A nanobody against a bacterial HrpB1 family protein

The starting design is a nanobody modelled with all three CDR loops against the largely helical surface of an HrpB1 family type III secretion apparatus protein. Every structure here is computed, and every binding outcome is a prediction drawn from a modelled interface, not a measurement.

Target: MNLTTCSNRLVSALVELLTWAARKGHLDEADRLLAALHVMRPNFVELNAYDAWLLIRRNRMADAAQLLRQLEGRELQPPFGPYVTALLAVCMSSLGDTSWRIYANQVLTRDEDAESVGLMNLLMGKREKSDANETSDASAKADAAELLRQAMSFSYMRA

Starting binder: QVQLQESGGGTVQPGGSLKLSCSAAPESDFIISWMGWFRQAPGQEREFVAGIFGFFGLPYYADSVKGRFTISRDNAMNAVYLQMNSVKAEDTAVYYCAAKVFSLSKRSNRPYYYWGQGTQVTVSS

A model of the two together, with the target as the first chain:
């Protein structure tokens, strides 16, 4: 039996469960689901964006950035293009790399995905506050994992 | 393909509340990347109301409904809800559920869009 022959119904259910687990902070469970998905669909390149997301949640920004750069050159289904660019901006900002502004502006200007735009607006607002204070760059830099948690938890809150 | 089914429409007094529901039944090779609500009043074009995305989970709203409407999602039920509070006469419209999806089996450079049949909301005294 080859796991790559598992039905698309099973694969779809596992992707939904992965997303739910990651949102709930069950990161070990999300990692295991994602590993299984990679075995089941080795050509599903968009799964690597989920790998980068989980790395960011674990505050492994350099590892996430390396993976996201590799994805930039790939043809990705919408809306994963802006997802990758937005996550890369978050990683670069966390690492102190000023190129994050180029990626953030690309997401904002293209305006192809409102979720990615929303994350970039949160990132821009956090950096503006930090730059205005000019007290400590390490303590003022955006915590990428917290930014993603904030963006994800908003879906449970009333407006 | 995806089938969307709205419910919860009806008549409500100004200042009142109403909750719309939409359930999705995607075929096995589609994953829902976005769900939301649009509305169309008589003689007007369909306009965006509220949406919620699956990857980051970030809801967003048209300016005309911010602070009055709340969108939420139940991933276990593949359902999205629109809680309408402090409704106004201008909220009278047919409300449409919509979804964007991507395919596991066929790659595309553009998103697939699907629409429900609509549910009427009427704000009247």
């Amino acid at each position: 039996m080859n796991l790559t022959t598992c039905s698309n119904r099973l694969v779809s259910a596992l992707v939904e469960l992965l997303t739910w687990a990651a949102r709930k902070g069950h990161l070990d469970e999300a990692d295991r689901l994602l590993a299984a998905l990679h075995v089941m669909r080795p050509n599903f390149v968009e799964l690597n964006a989920y790998d980068a997301w989980l790395l960011i949640r674990r505050n492994r920004m350099a590892d996430a950035a390396q993976l996201l750069r590799q994805l930039e050159g790939r043809e990705l289904q919408p809306p994963f293009g802006p997802y990758v660019t937005a996550l890369l901006a978050v990683c670069m900002s966390s690492l102190g790399d000023t190129s994050w502004r180029i990626y953030a502006n690309q997401v904002l200007t293209r305006d192809e995905d409102a979720e990615s735009v929303g994350l970039m607006n949160l990132l821009m607002g956090k950096r503006e506050k930090s730059d205005a204070n000019e007290t400590s760059d390490a303590s003022a830099k955006a915590d990428a994992a917290e930014l993603l948690r904030q963006a994800m938890s908003f879906s449970y809150m009333r407006a | 393909q995806v089938q969307l089914q709205e419910s919860g429409g009806g008549t409500v007094q100004p200042g009142g509340s109403l909750k719309l529901s939409c359930s999705a039944a995607p075929e096995s090779d589609f994953i829902i990347s976005w769900m939301g609500w649009f509305r169309q009043a008589p003689g007007q074009e369909r306009e965006f109301v509220a949406g919620i995305f699956g990857f980051f989970g970030l809801p967003y709203y048209a300016d005309s409904v911010k602070g009055r409407f709340t969108i939420s999602r139940d991933n276990a039920m593949n359902a999205v809800y629109l809680q309408m509070n402090s409704v106004k006469a201008e909220d009278t419209a047919v409300y449409y559920c919509a979804a964007k999806v991507f395919s596991l089996s066929k790659r595309s450079n553009r998103p697939y869009y699907y629409w429900g049949q609509g549910t009427q909301v009427t704000v009247s005294s």

Numbering is sequential along each chain, not by an antibody scheme. CDR1 lies along the target's N8 to V15, CDR2 gathers around its Y83 and E115, and CDR3 covers its F44 and the loop around Q77. Edits are always in the binder, and each trial starts from the best design so far, the parent sequence.

The first trial, G54S+P59I+N109K, is predicted to bind more strongly than the start. In CDR2, S54 keeps the backbone hydrogen bond to the target's R23, while I59 gives up the proline's packing on F154 and S155. In CDR3, K109 forms a salt bridge with the target's E75. That charge pair may help, though no edit is isolated. All three are carried forward.

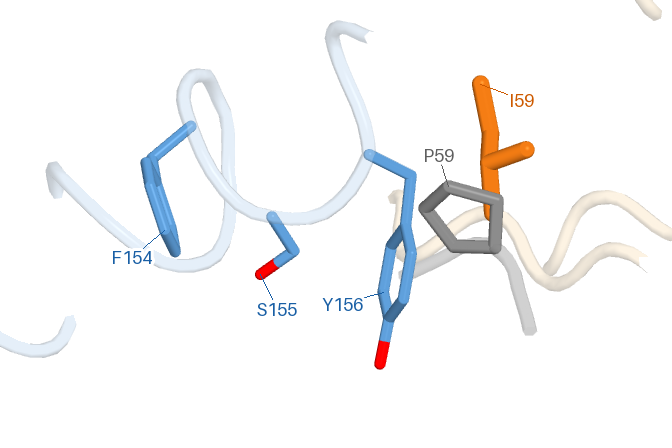
P59I beside target F154, S155 and Y156, with old side chains gray, new ones orange and target residues blue. In every panel, a dashed line is a polar contact in that particular model; a bond that most other predictions lack is treated as absent in the text.

P26I+S54R+G57A+S108E is expected to bind much more weakly than the parent sequence, and yields no reliable pose. R54 would put a positive charge beside the target's R23, and A57 adds a methyl where glycine's backbone bonds to E115. Either could be costly; the other two positions only graze the target.

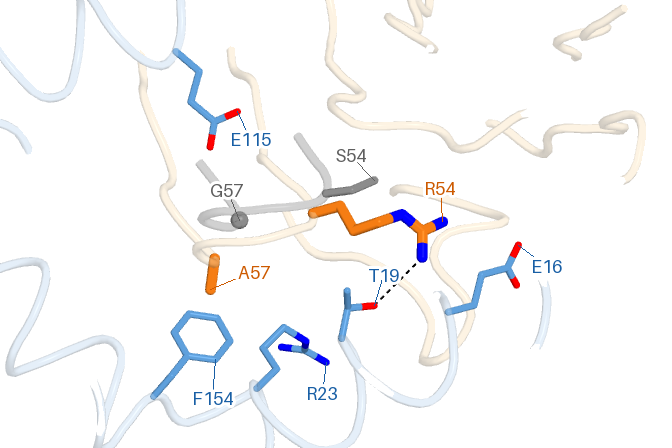
S54R and G57A near target R23 and E115.

F53W+L104M+R107K sharply weakens predicted binding. The new tryptophan hydrogen bonds to the target's E115, and M104 keeps leucine's partners. K107 retains the salt bridge to target E46 but loses the contacts with E75 and Q77, perhaps because lysine offers fewer hydrogen bond donors than arginine. The binder's S54 also lets go of R23.

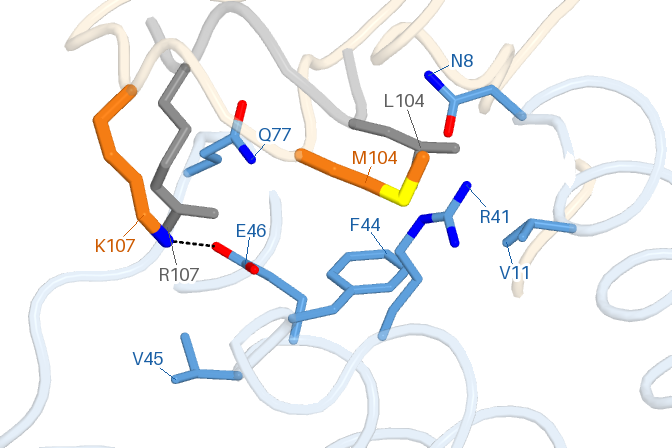
L104M and R107K near target V11, F44 and E46.

According to the prediction, L58F+R107P+P111Q makes the binder far worse at holding the target. No convincing pose emerges. Proline cannot supply arginine's salt bridge to target E46, phenylalanine may crowd the spot beside E115 and G118, and Q111 replaces a proline that rested on P78.

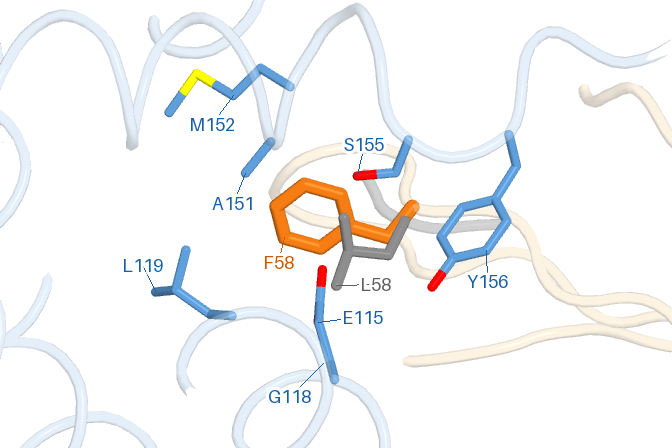
L58F laid onto the earlier pose, near target E115, G118 and A151.

Under F30D+F53W+F55P+L104D, predicted binding is much worse, and the model cannot place the binder with confidence. F55P removes an aromatic ring from the target's cluster of Y50, W53 and Y83, while L104D brings a charge to its hydrophobic V11 and F44. Both look unfavorable, but four edits cannot be untangled here.

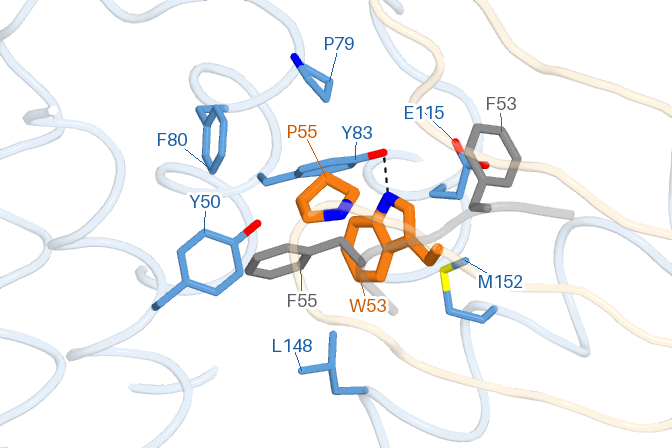
F55P and F53W near target Y50, Y83 and E115.

The F55I+F102S+L104I variant is a weaker predicted binder than the parent sequence. I55 stays in the aromatic cluster but trades the target's W53 for F80. S102 hydrogen bonds to the backbone of P78, abandoning the packing on F44, Q77 and F80, while I104 keeps leucine's partners and adds S12. Losing two rings is the likelier cost.

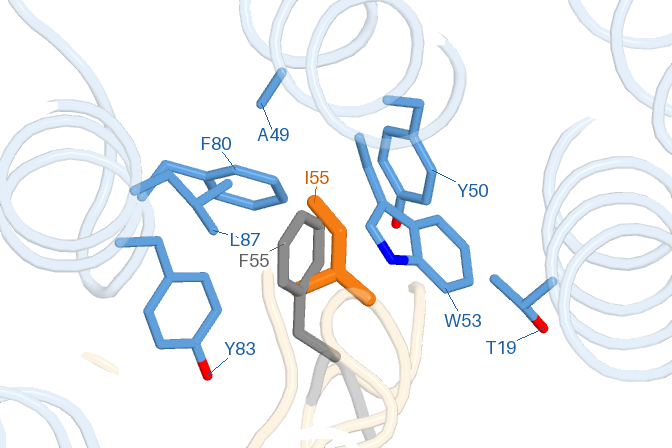
F55I among target Y50, W53, F80 and Y83.

L58I+F102V+L104R is predicted to bind far more weakly, with no dependable pose. Valine shortens the reach of position 102, and arginine brings bulk and charge to the target's V11 and F44. I58 also moves a branch next to the backbone, close to target E115.

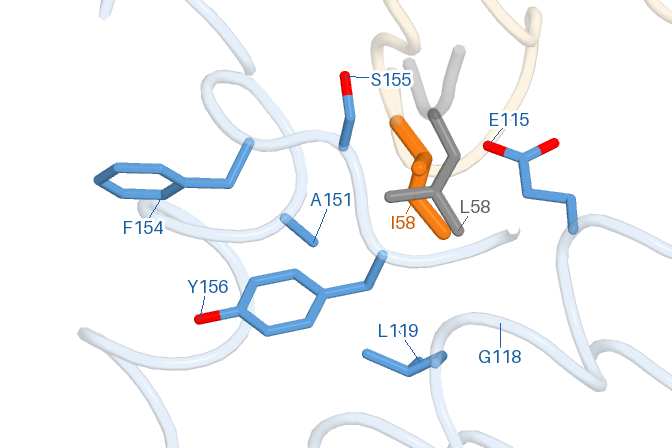
L58I near target E115, G118 and A151.

F53L+F55G+S103P greatly weakens modelled binding and leaves the pose unresolved. Glycine offers the aromatic cluster no side chain, and leucine replaces the ring lying on the target's A114 and E115. Proline may disturb the CDR3 backbone where it bonds to target Q77.

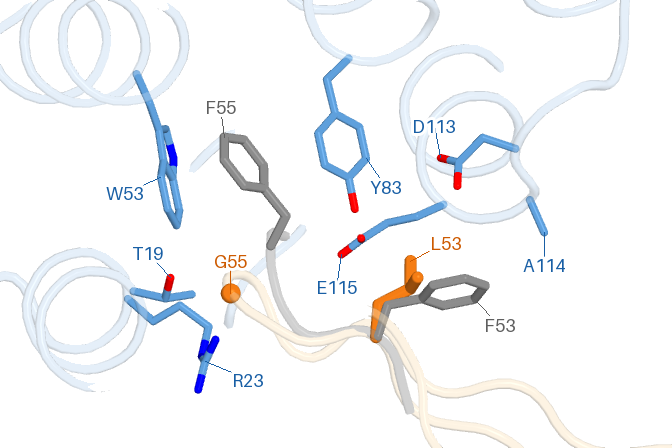
F55G and F53L laid onto the earlier pose, near target W53, Y83 and E115.

The prediction has I31M+F53I+F55V+R110I holding the target less well. Positions 31 and 110 keep their contacts, but the pose shifts: I53 moves from the target's A114 to Y83, V55 misses its W53, and the binder's F56 loses E115. Smaller branched side chains seem to seat CDR2 differently from the rings.

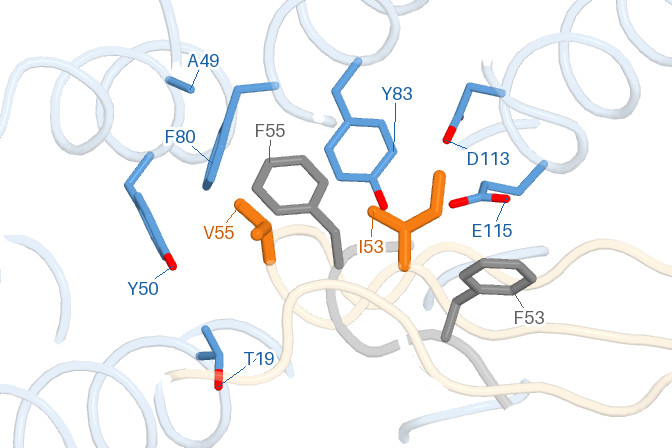
F55V and F53I near target Y50, Y83 and E115.

With L58A+S108N+R110V, computed binding is far worse. A58 still touches the target's E115 but no longer G118 or A151, and both CDR3 positions lose their glancing contacts. The pose shifts and the bond to target R23 goes. Alanine may give up packing without offering anything polar in return.

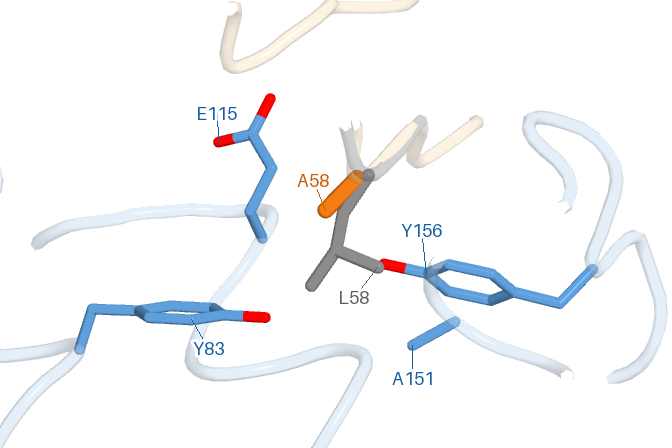
L58A near target E115 and A151, with the old binder laid onto the new pose.

The W34Y+F56L+L58S+S108L variant is a stronger predicted binder than the parent sequence. L56 keeps its backbone bond to the target's E115 and packs on W53 and M152, letting go of Y83, L87, L119 and L148. S58 hydrogen bonds to E115 through both backbone and hydroxyl, which plausibly offsets the lost leucine packing. Y34 makes no lasting contact and L108 hardly any. All four edits are kept.

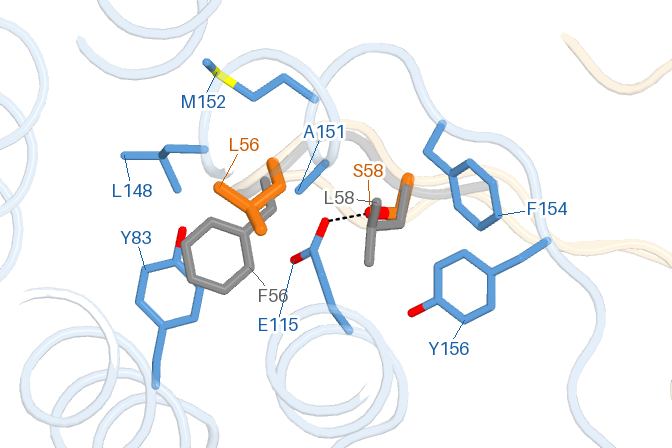
F56L and L58S near target E115, L148 and M152.

F55N+L56D+R107M+L108Q is expected to bind far more weakly, and no trustworthy pose is found. N55 puts a polar group in the aromatic cluster, and D56 sets a carboxylate beside the target's E115, inviting repulsion. M107 cannot replace arginine's hydrogen bond to the backbone of target E75.

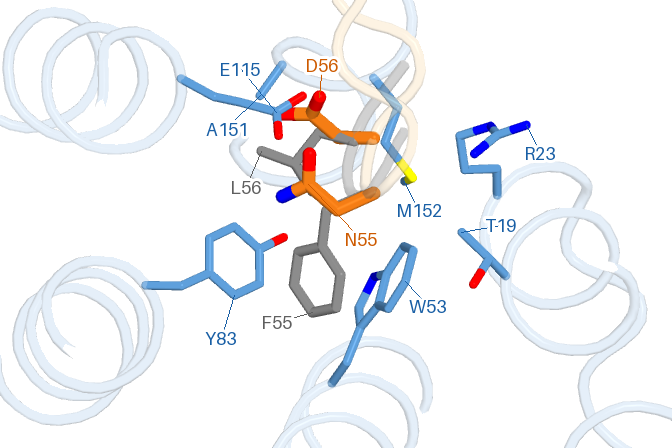
L56D and F55N laid onto the earlier pose, near target W53, Y83 and E115.

I59F+Y60F+F102L markedly weakens predicted binding. F59 packs on the target's F154 to Y156 but loses its backbone bonds there, and F60, lacking the hydroxyl, loses hydrogen bonds to A114 and Y156. L102 keeps the ring's partners. The pose shifts and the binder's S28 comes away, suggesting that the polar contacts helped position the whole nanobody.

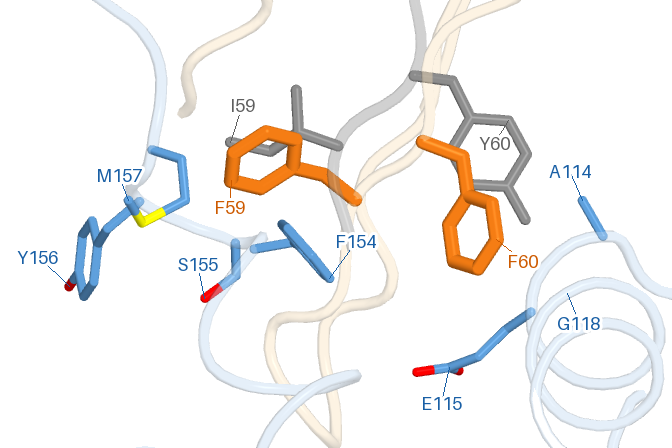
Y60F and I59F near target A114, F154 and Y156.

By the prediction, D29Y+R107I+L108T makes the binder much worse at holding the target. Y29 only brushes the target's N8, while I107 and T108 make no stable contact, so the bond to E75 disappears. The binder's S28 again loses N8, R9 and S12. Weakened anchoring in both CDR1 and CDR3 may be responsible.

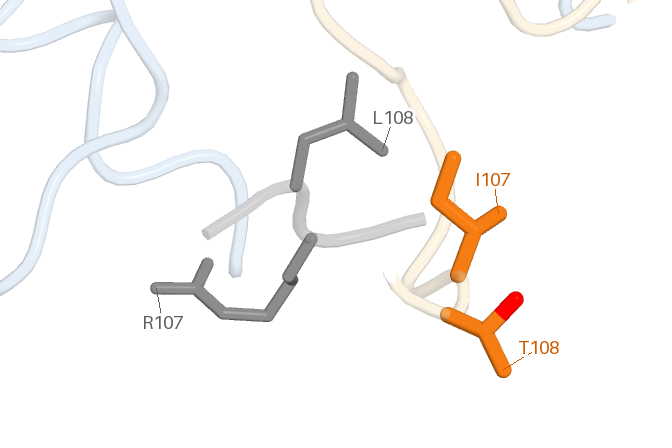
R107I and L108T, with the old binder laid onto the new pose and no target residue close enough to draw.

Under I31V+S33H+L104I, predicted binding is better. Each keeps its partners on the target: V31 has S12 and V15, H33 has P79, and I104 has N8, V11, S12 and F44. Nearby, the binder's F102 gains V15 and its K106 gains a backbone bond to Q77. The fit may be subtly improved, though the contacts do not say which edit matters. All three are carried forward.

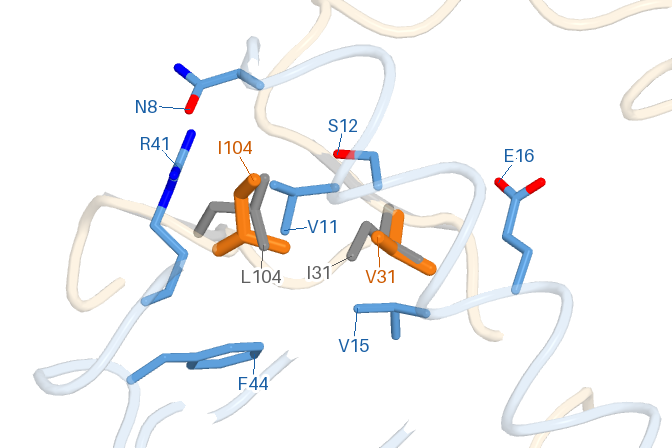
L104I and I31V near target V11, S12, V15 and F44.

The S54D+S58L+K109I variant is predicted to bind about as well as the parent sequence, which stays in place. D54 adds a salt bridge to the target's R23, while L58 trades the hydroxyl bond to E115 for packing on G118. I109 replaces a lysine by now scarcely in contact. Gains and losses may cancel, and serine is evidently not essential at 58.

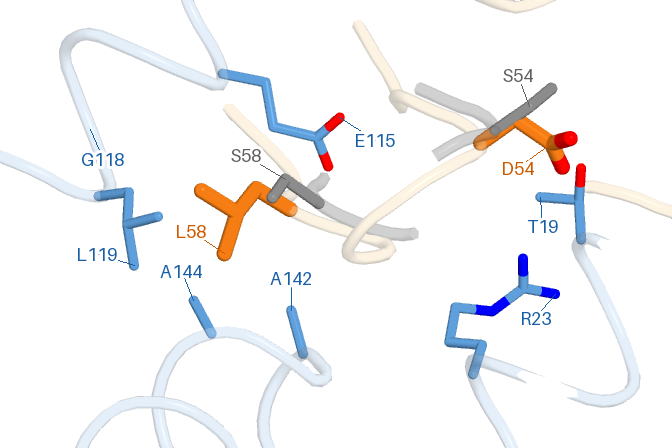
S58L and S54D near target R23, E115 and G118.

The best design overall comes from trial 15 and is predicted to bind far better than the start, with a confidently modelled interface. It carries I31V+S33H+W34Y+G54S+F56L+L58S+P59I+L104I+S108L+N109K.

Final binder: QVQLQESGGGTVQPGGSLKLSCSAAPESDFVIHYMGWFRQAPGQEREFVAGIFSFLGSIYYADSVKGRFTISRDNAMNAVYLQMNSVKAEDTAVYYCAAKVFSISKRLKRPYYYWGQGTQVTVSS

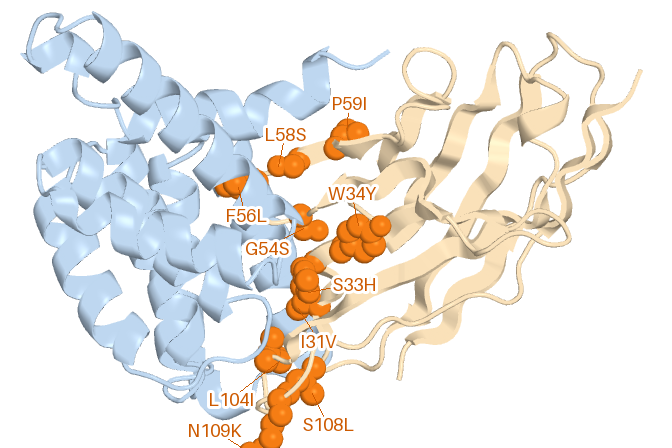
The final complex, target pale blue and binder pale orange, with side chains changed from the start as orange spheres.

Since edits always came in groups, what this target wants is inferred from patterns. In CDR2, the predictions favor phenylalanine at 53 against the target's A114 and E115, and at 55 in its Y50, W53 and Y83 cluster; every variant replacing either fared worse. They favor backbone hydrogen bonds from binder positions 56 to 58 around target E115, with leucine or phenylalanine at 56, glycine at 57, serine or leucine at 58, and tyrosine at 60. Serine or aspartate at 54 suits the target's R23.

Elsewhere, they favor a compact hydrophobic residue at 31 on the target's V15, phenylalanine at 102 and isoleucine or leucine at 104 around its F44, and arginine at 107 near its E46. They disfavor charges on the hydrophobic patches, like charges facing target R23 or E115, and prolines substituted into the contacting loops.